# Fitting a nanobody to a Halobacillus DUF3221 protein

The target is a DUF3221 domain-containing protein from Halobacillus. Its site combines hydrophobic side chains on strands and loops with glycine-rich stretches of exposed backbone and a few acidic residues.

Target sequence: MKRALFFFLMILIFTACHPGQGEGGLLSKKQVLTIKPDADYIEMKDGAVYTHGVDWIEEKDYTKGERVGIVEEGMANHLPVGAELYTTKEPSGVLIAEYSGDTKRYLVAMGE

The binder is a nanobody of 112 residues, starting from this sequence: EVQLVESGGGLVQAGGSLRLSCVASGITSISPYMAWYRQPPGNERDWVATILYELTNYADSVKGRFTVSRDNAKNTLYLQMNSLEPEDTATYYCWDRQRKIWGQGTLVTVSS

Backbone model:
């Protein structure tokens, strides 16, 4: 019984560690942090993870769209609780976070 | 009612190519988040490829051989499959992640 439980846990751990292949092609928080342990992230309620610091989205012009959420406890590691999350009006995988008059851009993590 | 209909499956010899189509009806456009999955005979459904706007990701087993694309004017998602192998034999499904709907599937059989 203890060996069967240990074996079951080992299988689950190995499945969760597949790099570049999250659920439906999106990276999990664990995969993101495995790739970059200090990643600045948001984990949305639907399981999608977004990361800050992607150069090419910083160079684009985006218009703030609809508010899709507010950062809650445990959703992000750098953004404060209460930061507002917006889509872009342009079609993109980007969220715009707003807090204290500042903004940050986050891109959905899809792997490589 | 929204429906996804896959087509383009069939019998092909190893090394050959096929292009699958997934046409959406009952809506004006396919969702930004679309994916392809496949179910080999007697096995579970496996992720193949994802497209989110201009971003794409692929399962390791198909990377370099398969290309996912969309034609928004035709409300159609495509999967171009090149260098097919017998292990690619499966029923292929398109998946609309945002609407959480599956197509009915199209069978691809790759003979040696």
């Amino acid at each position: 019984m203890k060996r069967a439980l240990f074996f079951f846990l080992m299988i689950l751990i190995f499945t969760a560690c597949h790099p570049g292949q999250g659920e439906g092609g999106l990276l999990s928080k664990k995969q993101v942090l495995t790739i970059k342990p200090d990643a600045d992230y948001i984990e949305m309620k639907d399981g999608a993870v977004y990361t800050h610091g992607v150069d090419w989205i910083e160079e684009k012009d985006y218009t703030k769209g609809e508010r899709v959420g507010i950062v809650e406890e445990g959703m992000a590691n750098h953004l404060p609780v209460g930061a507002e999350l917006y889509t872009t009006k342009e079609p993109s995988g980007v969220l715009i976070a707003e807090y204290s008059g500042d903004t940050k851009r986050y891109l959905v993590a899809m792997g490589e | 009612e929204v429906q996804l209909v896959e087509s383009g499956g069939g019998l092909v010899q190893a090394g050959g190519s096929l292009r699958l189509s997934c046409v959406a009806s009952g809506i004006t456009s396919i969702s930004p988040y679309m994916a392809w999955y496949r179910q080999p005979p007697g096995n579970e459904r496996d992720w193949v490829a994802t497209i989110l706007y201009e971003l794409t990701n692929y399962a390791d087993s198909v990377k370099g051989r398969f290309t996912v694309s969309r034609d928004n004017a035709k409300n159609t998602l495509y999967l171009q499959m090149n260098s097919l192998e017998p292990e690619d034999t499966a029923t292929y499904y398109c998946w609309d992640r945002q609407r959480k709907i599956w197509g009915q599937g199209t069978l691809v059989t790759v003979s040696s």

All structures and binding effects described here are computed predictions, and none comes from a laboratory measurement. Residues are numbered sequentially along each chain, without an antibody numbering scheme.

At the start, the binder's CDR2 supplies most of the contacting residues: T50 and N57 hydrogen-bond to target backbone, while L52, Y53 and L55 provide packing. Binder Y33 in CDR1 rests on target L26, framework W47 covers target G24 and G25, and R97 in CDR3 forms a salt bridge with target D46. Each variant is compared with its parent, the best design so far.

## CDR2 and the surface around target V108

With L52->I, predicted binding improves. Both side chains lie against target V108 and M110, and elsewhere binder Y33 gains a hydrogen bond to target Y50. Isoleucine branches closer to the backbone than leucine and may seat the loop better on this hydrophobic surface, although its unchanged partners leave the reason uncertain. This variant becomes the parent.

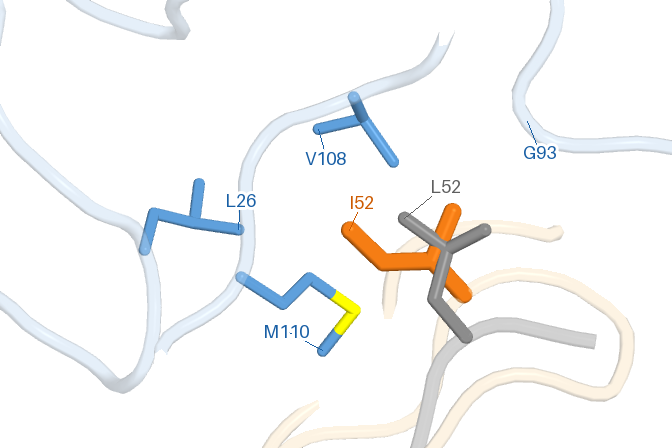
The L52->I swap beside target L26, G93, V108 and M110, with the old side chain gray, the new one orange and target residues blue. Here and below, any dashes link polar atoms that lie close in one sampled model; the text counts only contacts that most of the models share.

Should I52->L, L55->Y and T56->I be made together, recognition of the target is expected to deteriorate sharply. In the parent, I52 meets target V108 and M110, L55 nestles against target W56, L107 and M110, and T56 only grazes M110. The variant cannot be placed reliably on the target. It undoes the previous gain, and tyrosine may crowd position 55, but the effects cannot be separated. The parent stays.

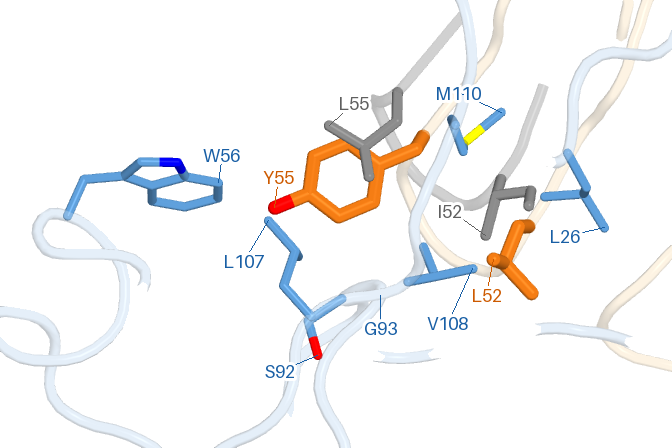
The L55->Y and I52->L swaps near target W56, L107, V108 and M110.

The sequence containing Y53->M and N57->Y is predicted to bind far more loosely, and is set aside. Binder Y53 had lain along target P91, S92 and G93, while N57 hydrogen-bonded to the backbone of target G25 and touched G111. No dependable binding geometry emerges. A bulky ring may fit poorly where a small amide reached the backbone, and losing the ring at 53 could also contribute.

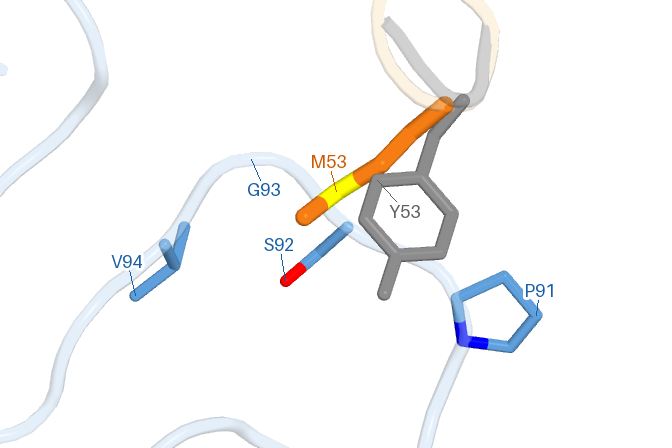
The Y53->M swap, laid onto the parent's pose, beside target P91, S92, G93 and V94.

## Around target D46 and neighboring loops

Should the binder carry I52->V and R97->G, its predicted affinity falls steeply. Valine shortens the side chain facing target V108 and M110. Glycine removes an arginine that leaned on target L26 and held D46 through both a salt bridge and a hydrogen bond to its backbone. That looks the costlier loss, but the variant's placement is too uncertain to tell. Neither swap is kept.

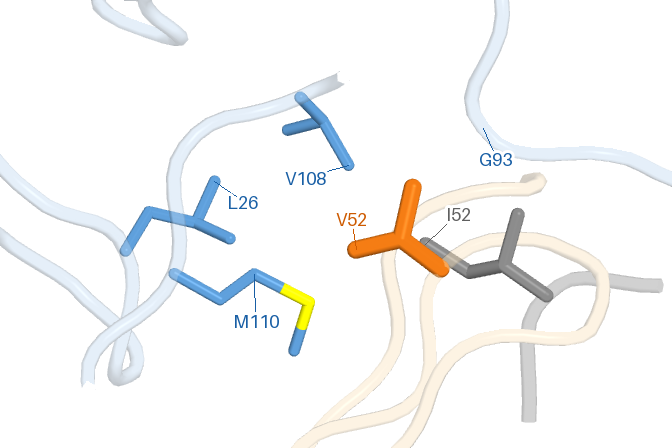
The I52->V swap among target L26, G93, V108 and M110.

The expected effect on affinity of Y33->N, E54->G and N57->S is beneficial. Binder position 33 trades its hydrogen bond to target Y50 for a hydrogen bond and packing with D46, whose carboxylate suits an amide donor. Position 54 has no lasting contact before or after, and S57 gives up the bond to target G25, keeping only faint contacts.

Elsewhere, binder Y53 leaves target P91 and S92 for T87, L55 reaches target G93, Q98 meets target D46, and T50 loses target M110. No single swap can claim the gain, and all three are carried forward.

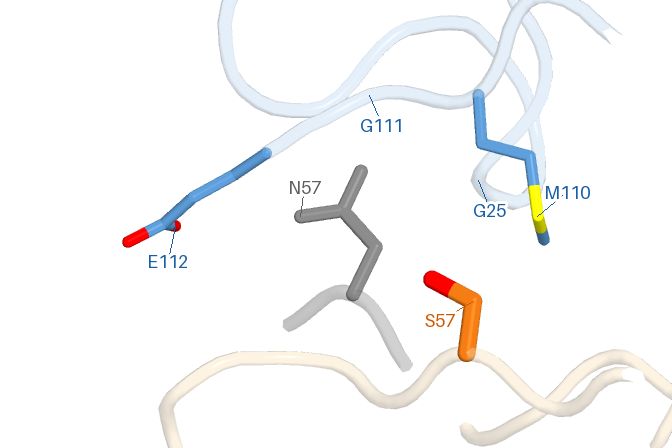
The N57->S swap beside target G25, M110, G111 and E112.

## The patch around target V68 and T87

The Y53->P swap seems to hurt modelled binding badly. Tyrosine had rested on target V68 and T87, whereas proline hardly reaches T87. The binder shifts, and its N33 loses the hydrogen bond to target D46, though new contacts form with target G24 and E23. Proline probably lacks the reach for this patch and also constrains the loop. The parent is retained.

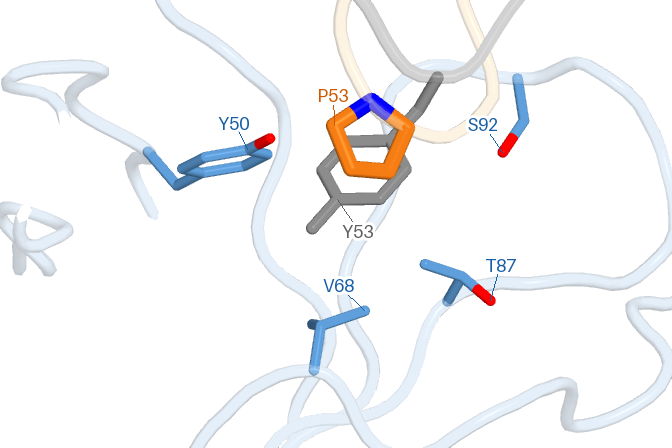
The Y53->P swap near target Y50, V68, T87 and S92.

With T50->Q and Y53->M, predicted binding suffers greatly. Glutamine keeps threonine's hydrogen bond to the backbone of target G24. Methionine touches target Y50, T87, G93 and L95 and makes a backbone hydrogen bond with G93, while binder Y37 bonds to target E23. However, binder W47 loses its bond to target G24 and its packing on G25, and R97 leaves target L26. Those losses may outweigh the new contacts, and the pair is dropped.

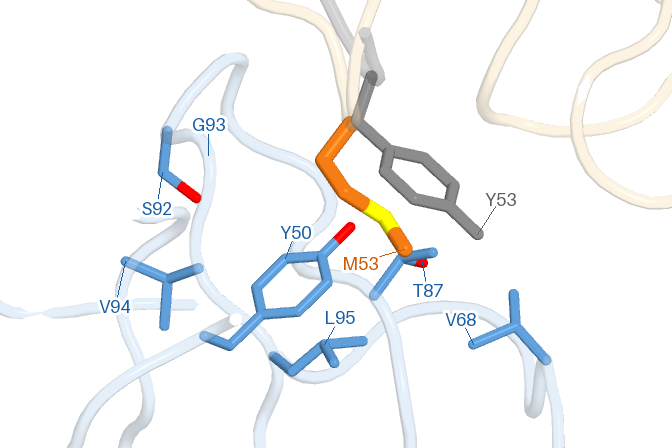
The Y53->M swap among target Y50, V68, T87, G93 and L95.

Should N33->Y and Y53->H be made, computed recognition deteriorates severely. Binder Y33 only brushes target Y50, where asparagine had held D46. Histidine leaves target V68 and T87 for P91 and S92, bonding to the S92 backbone. Gains elsewhere, including a salt bridge from binder R97 to target D46, apparently fail to compensate. The parent stands.

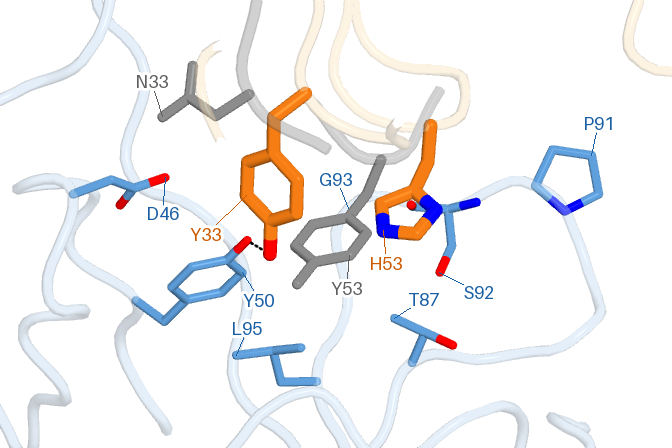
The Y53->H and N33->Y swaps with target D46, Y50, T87, P91 and S92.

The sequence containing N33->R, I52->L and Y53->F is expected to bind much more weakly, and is discarded. The parent uses these positions to contact target D46, V108, and the V68 and T87 patch, respectively. The variant has no trustworthy docked arrangement. Arginine complements D46 in charge but may be too long here, and the other swaps, though conservative, alter branching and remove a hydroxyl.

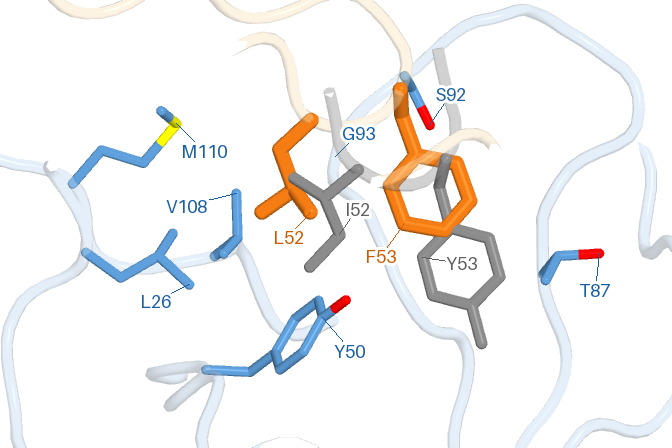
The I52->L and Y53->F swaps near target L26, Y50, T87, V108 and M110.

## The loops bearing target S92, M110 and E23

Should the binder carry L55->A and A59->V, its predicted affinity rises substantially. Leucine had pressed on target G93, whereas alanine sits against M110. Binder G54 gains a backbone-to-backbone hydrogen bond with target S92, and S57 settles onto target M110. The smaller side chain at 55 plausibly lets CDR2 draw closer. Binder position 59 has no stable contact either way, but could act indirectly. Both swaps enter the parent.

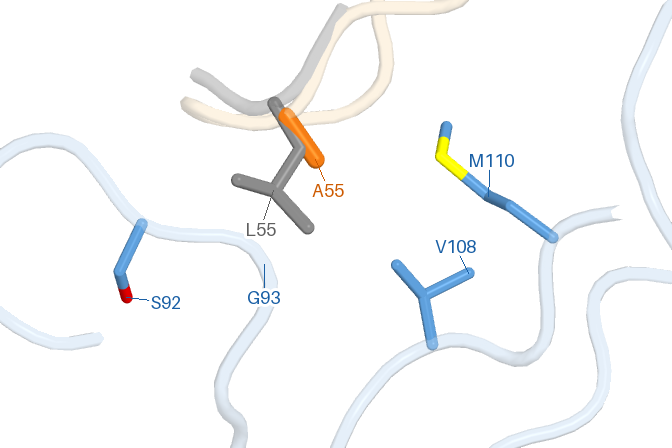
The L55->A swap, with the old binder laid onto the new pose, beside target S92, G93, V108 and M110.

The computed effect on affinity of G54->P and R97->D is strongly detrimental. Binder G54 had bonded to the backbone of target S92, while R97 bonded to the backbone of target E23 and lay against L26. No convincing complex is found for the variant. Proline lacks a backbone NH, and aspartate brings negative charge toward target E23 and D46, so either could be responsible. The parent is unchanged.

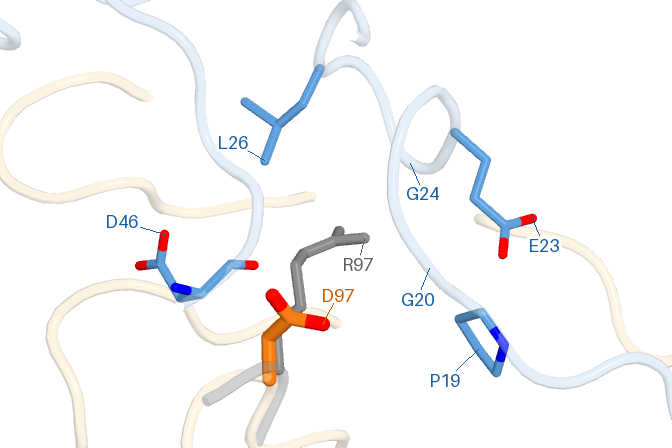
The R97->D swap, laid onto the parent's pose, near target E23, G24, L26 and D46.

Together, S57->N and K100->R seem to help predicted binding. The restored asparagine keeps serine's contact with target M110 and adds hydrogen bonds to the backbones of G25 and G111, probably through its longer reach. Binder R100 just skims target K45, where lysine had no regular partner. Meanwhile, binder I52 gains target L26, and Y53 gains target Y50 and takes over from G54 the backbone bond to target S92. The pair is carried forward.

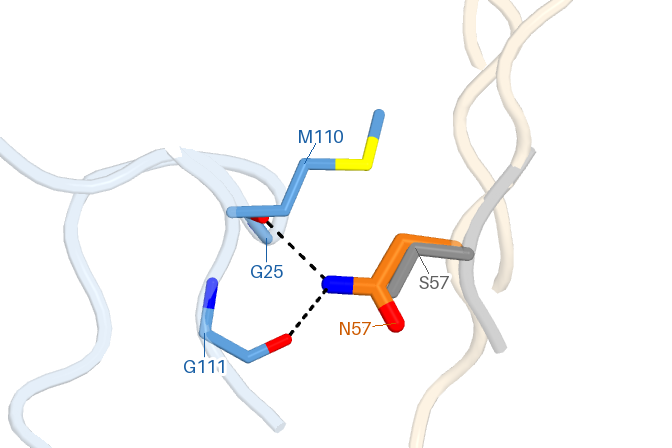
The S57->N swap beside target G25, M110 and G111.

With N33->Y and A55->L, modelled binding suffers heavily. The swaps replace the amide bonded to target D46 and the methyl group against target M110, and the binder no longer finds a reliable position. Both larger residues were accommodated in the starting design, which suggests that the rearranged interface has less room for one or both. Neither is adopted.

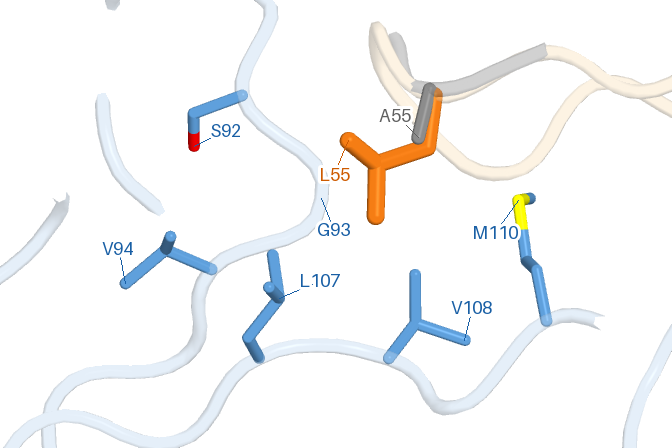
The A55->L swap, laid onto the parent's pose, near target S92, G93, V108 and M110.

## Along CDR2, across the target's strands

Should Y53->R be made, recognition is predicted to deteriorate. By now tyrosine contacts target Y50, V68, T87 and L95, and its backbone bonds to target S92 and G93. Arginine keeps only T87 and adds a bond to the backbone of target T88. Binder G54 regains its bond to target S92, but I52 loses target V108. A flexible, charged chain seems to fill this largely hydrophobic patch less well than a ring, and tyrosine stays.

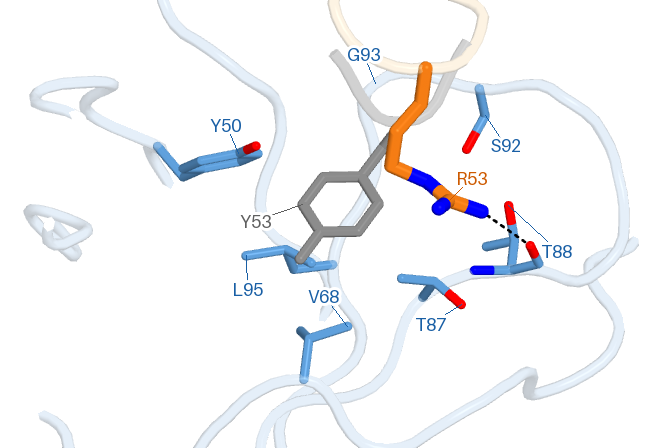
The Y53->R swap among target Y50, V68, T87, T88 and L95.

The sequence containing T50->G and I52->F binds far more loosely in the prediction. Binder T50 had bonded to the backbone of target G24 and touched L26, with I52 fitted against target L26 and V108. The variant's placement is unresolved. Glycine removes a hydroxyl and phenylalanine may overfill the neighboring space, but neither is tested alone. The parent remains.

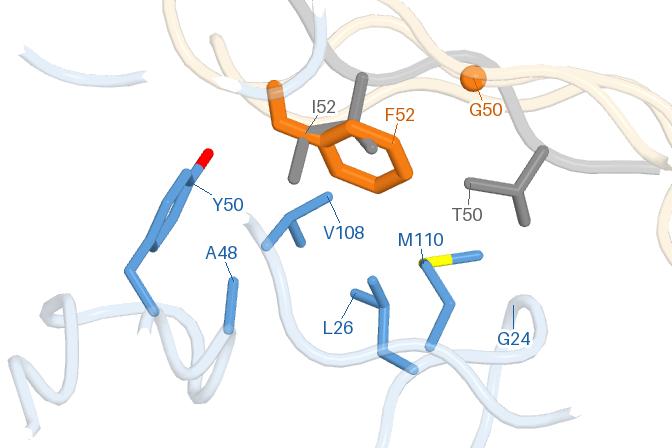
The I52->F and T50->G swaps near target G24, L26, Y50 and V108.

Should the binder carry T56->P, its expected affinity falls. Both residues make only glancing contact with target M110, but neighboring binder A55 loses its packing there. Proline may bend the backbone enough to lift that alanine away. This swap is not kept.

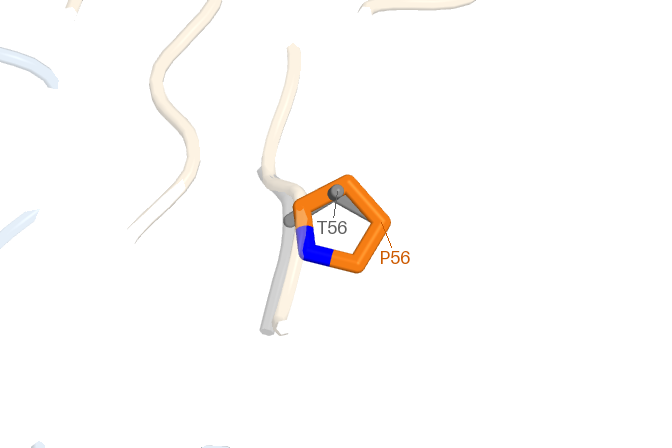
The T56->P swap, with the old binder laid onto the new pose and no target residue close enough to draw.

## The whole interface

The best design carries Y33->N, L52->I, E54->G, L55->A, A59->V and K100->R, with position 57 back to asparagine. It is predicted to bind far better than the start, through a confidently modelled interface.

Final sequence: EVQLVESGGGLVQAGGSLRLSCVASGITSISPNMAWYRQPPGNERDWVATIIYGATNYVDSVKGRFTVSRDNAKNTLYLQMNSLEPEDTATYYCWDRQRRIWGQGTLVTVSS

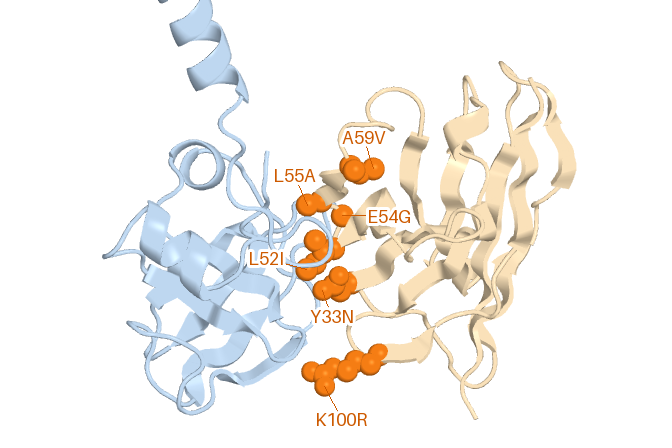
The final complex, with the target pale blue, the binder pale orange and side chains that differ from the start as orange spheres.

The predictions favor a CDR2 that combines close hydrophobic fit with hydrogen bonds to exposed backbone. That means isoleucine at binder position 52 against target L26 and V108, tyrosine at 53 against target Y50, V68, T87 and L95, and a small residue at 55 beside target M110. Binder W47 and T50 hold the backbone of target G24, while the amide of N57 bridges target G25 and G111. At the acidic edge, they favor binder N33 facing target D46 and a positive R97 paired with target E23.

They disfavor proline at binder positions 53 and 56, and arginine at 53. With less certainty, because those swaps came in combinations, they also argue against other replacements for Y53, added bulk at 33, 52, 55 or 57, and removing or reversing the charge at 97.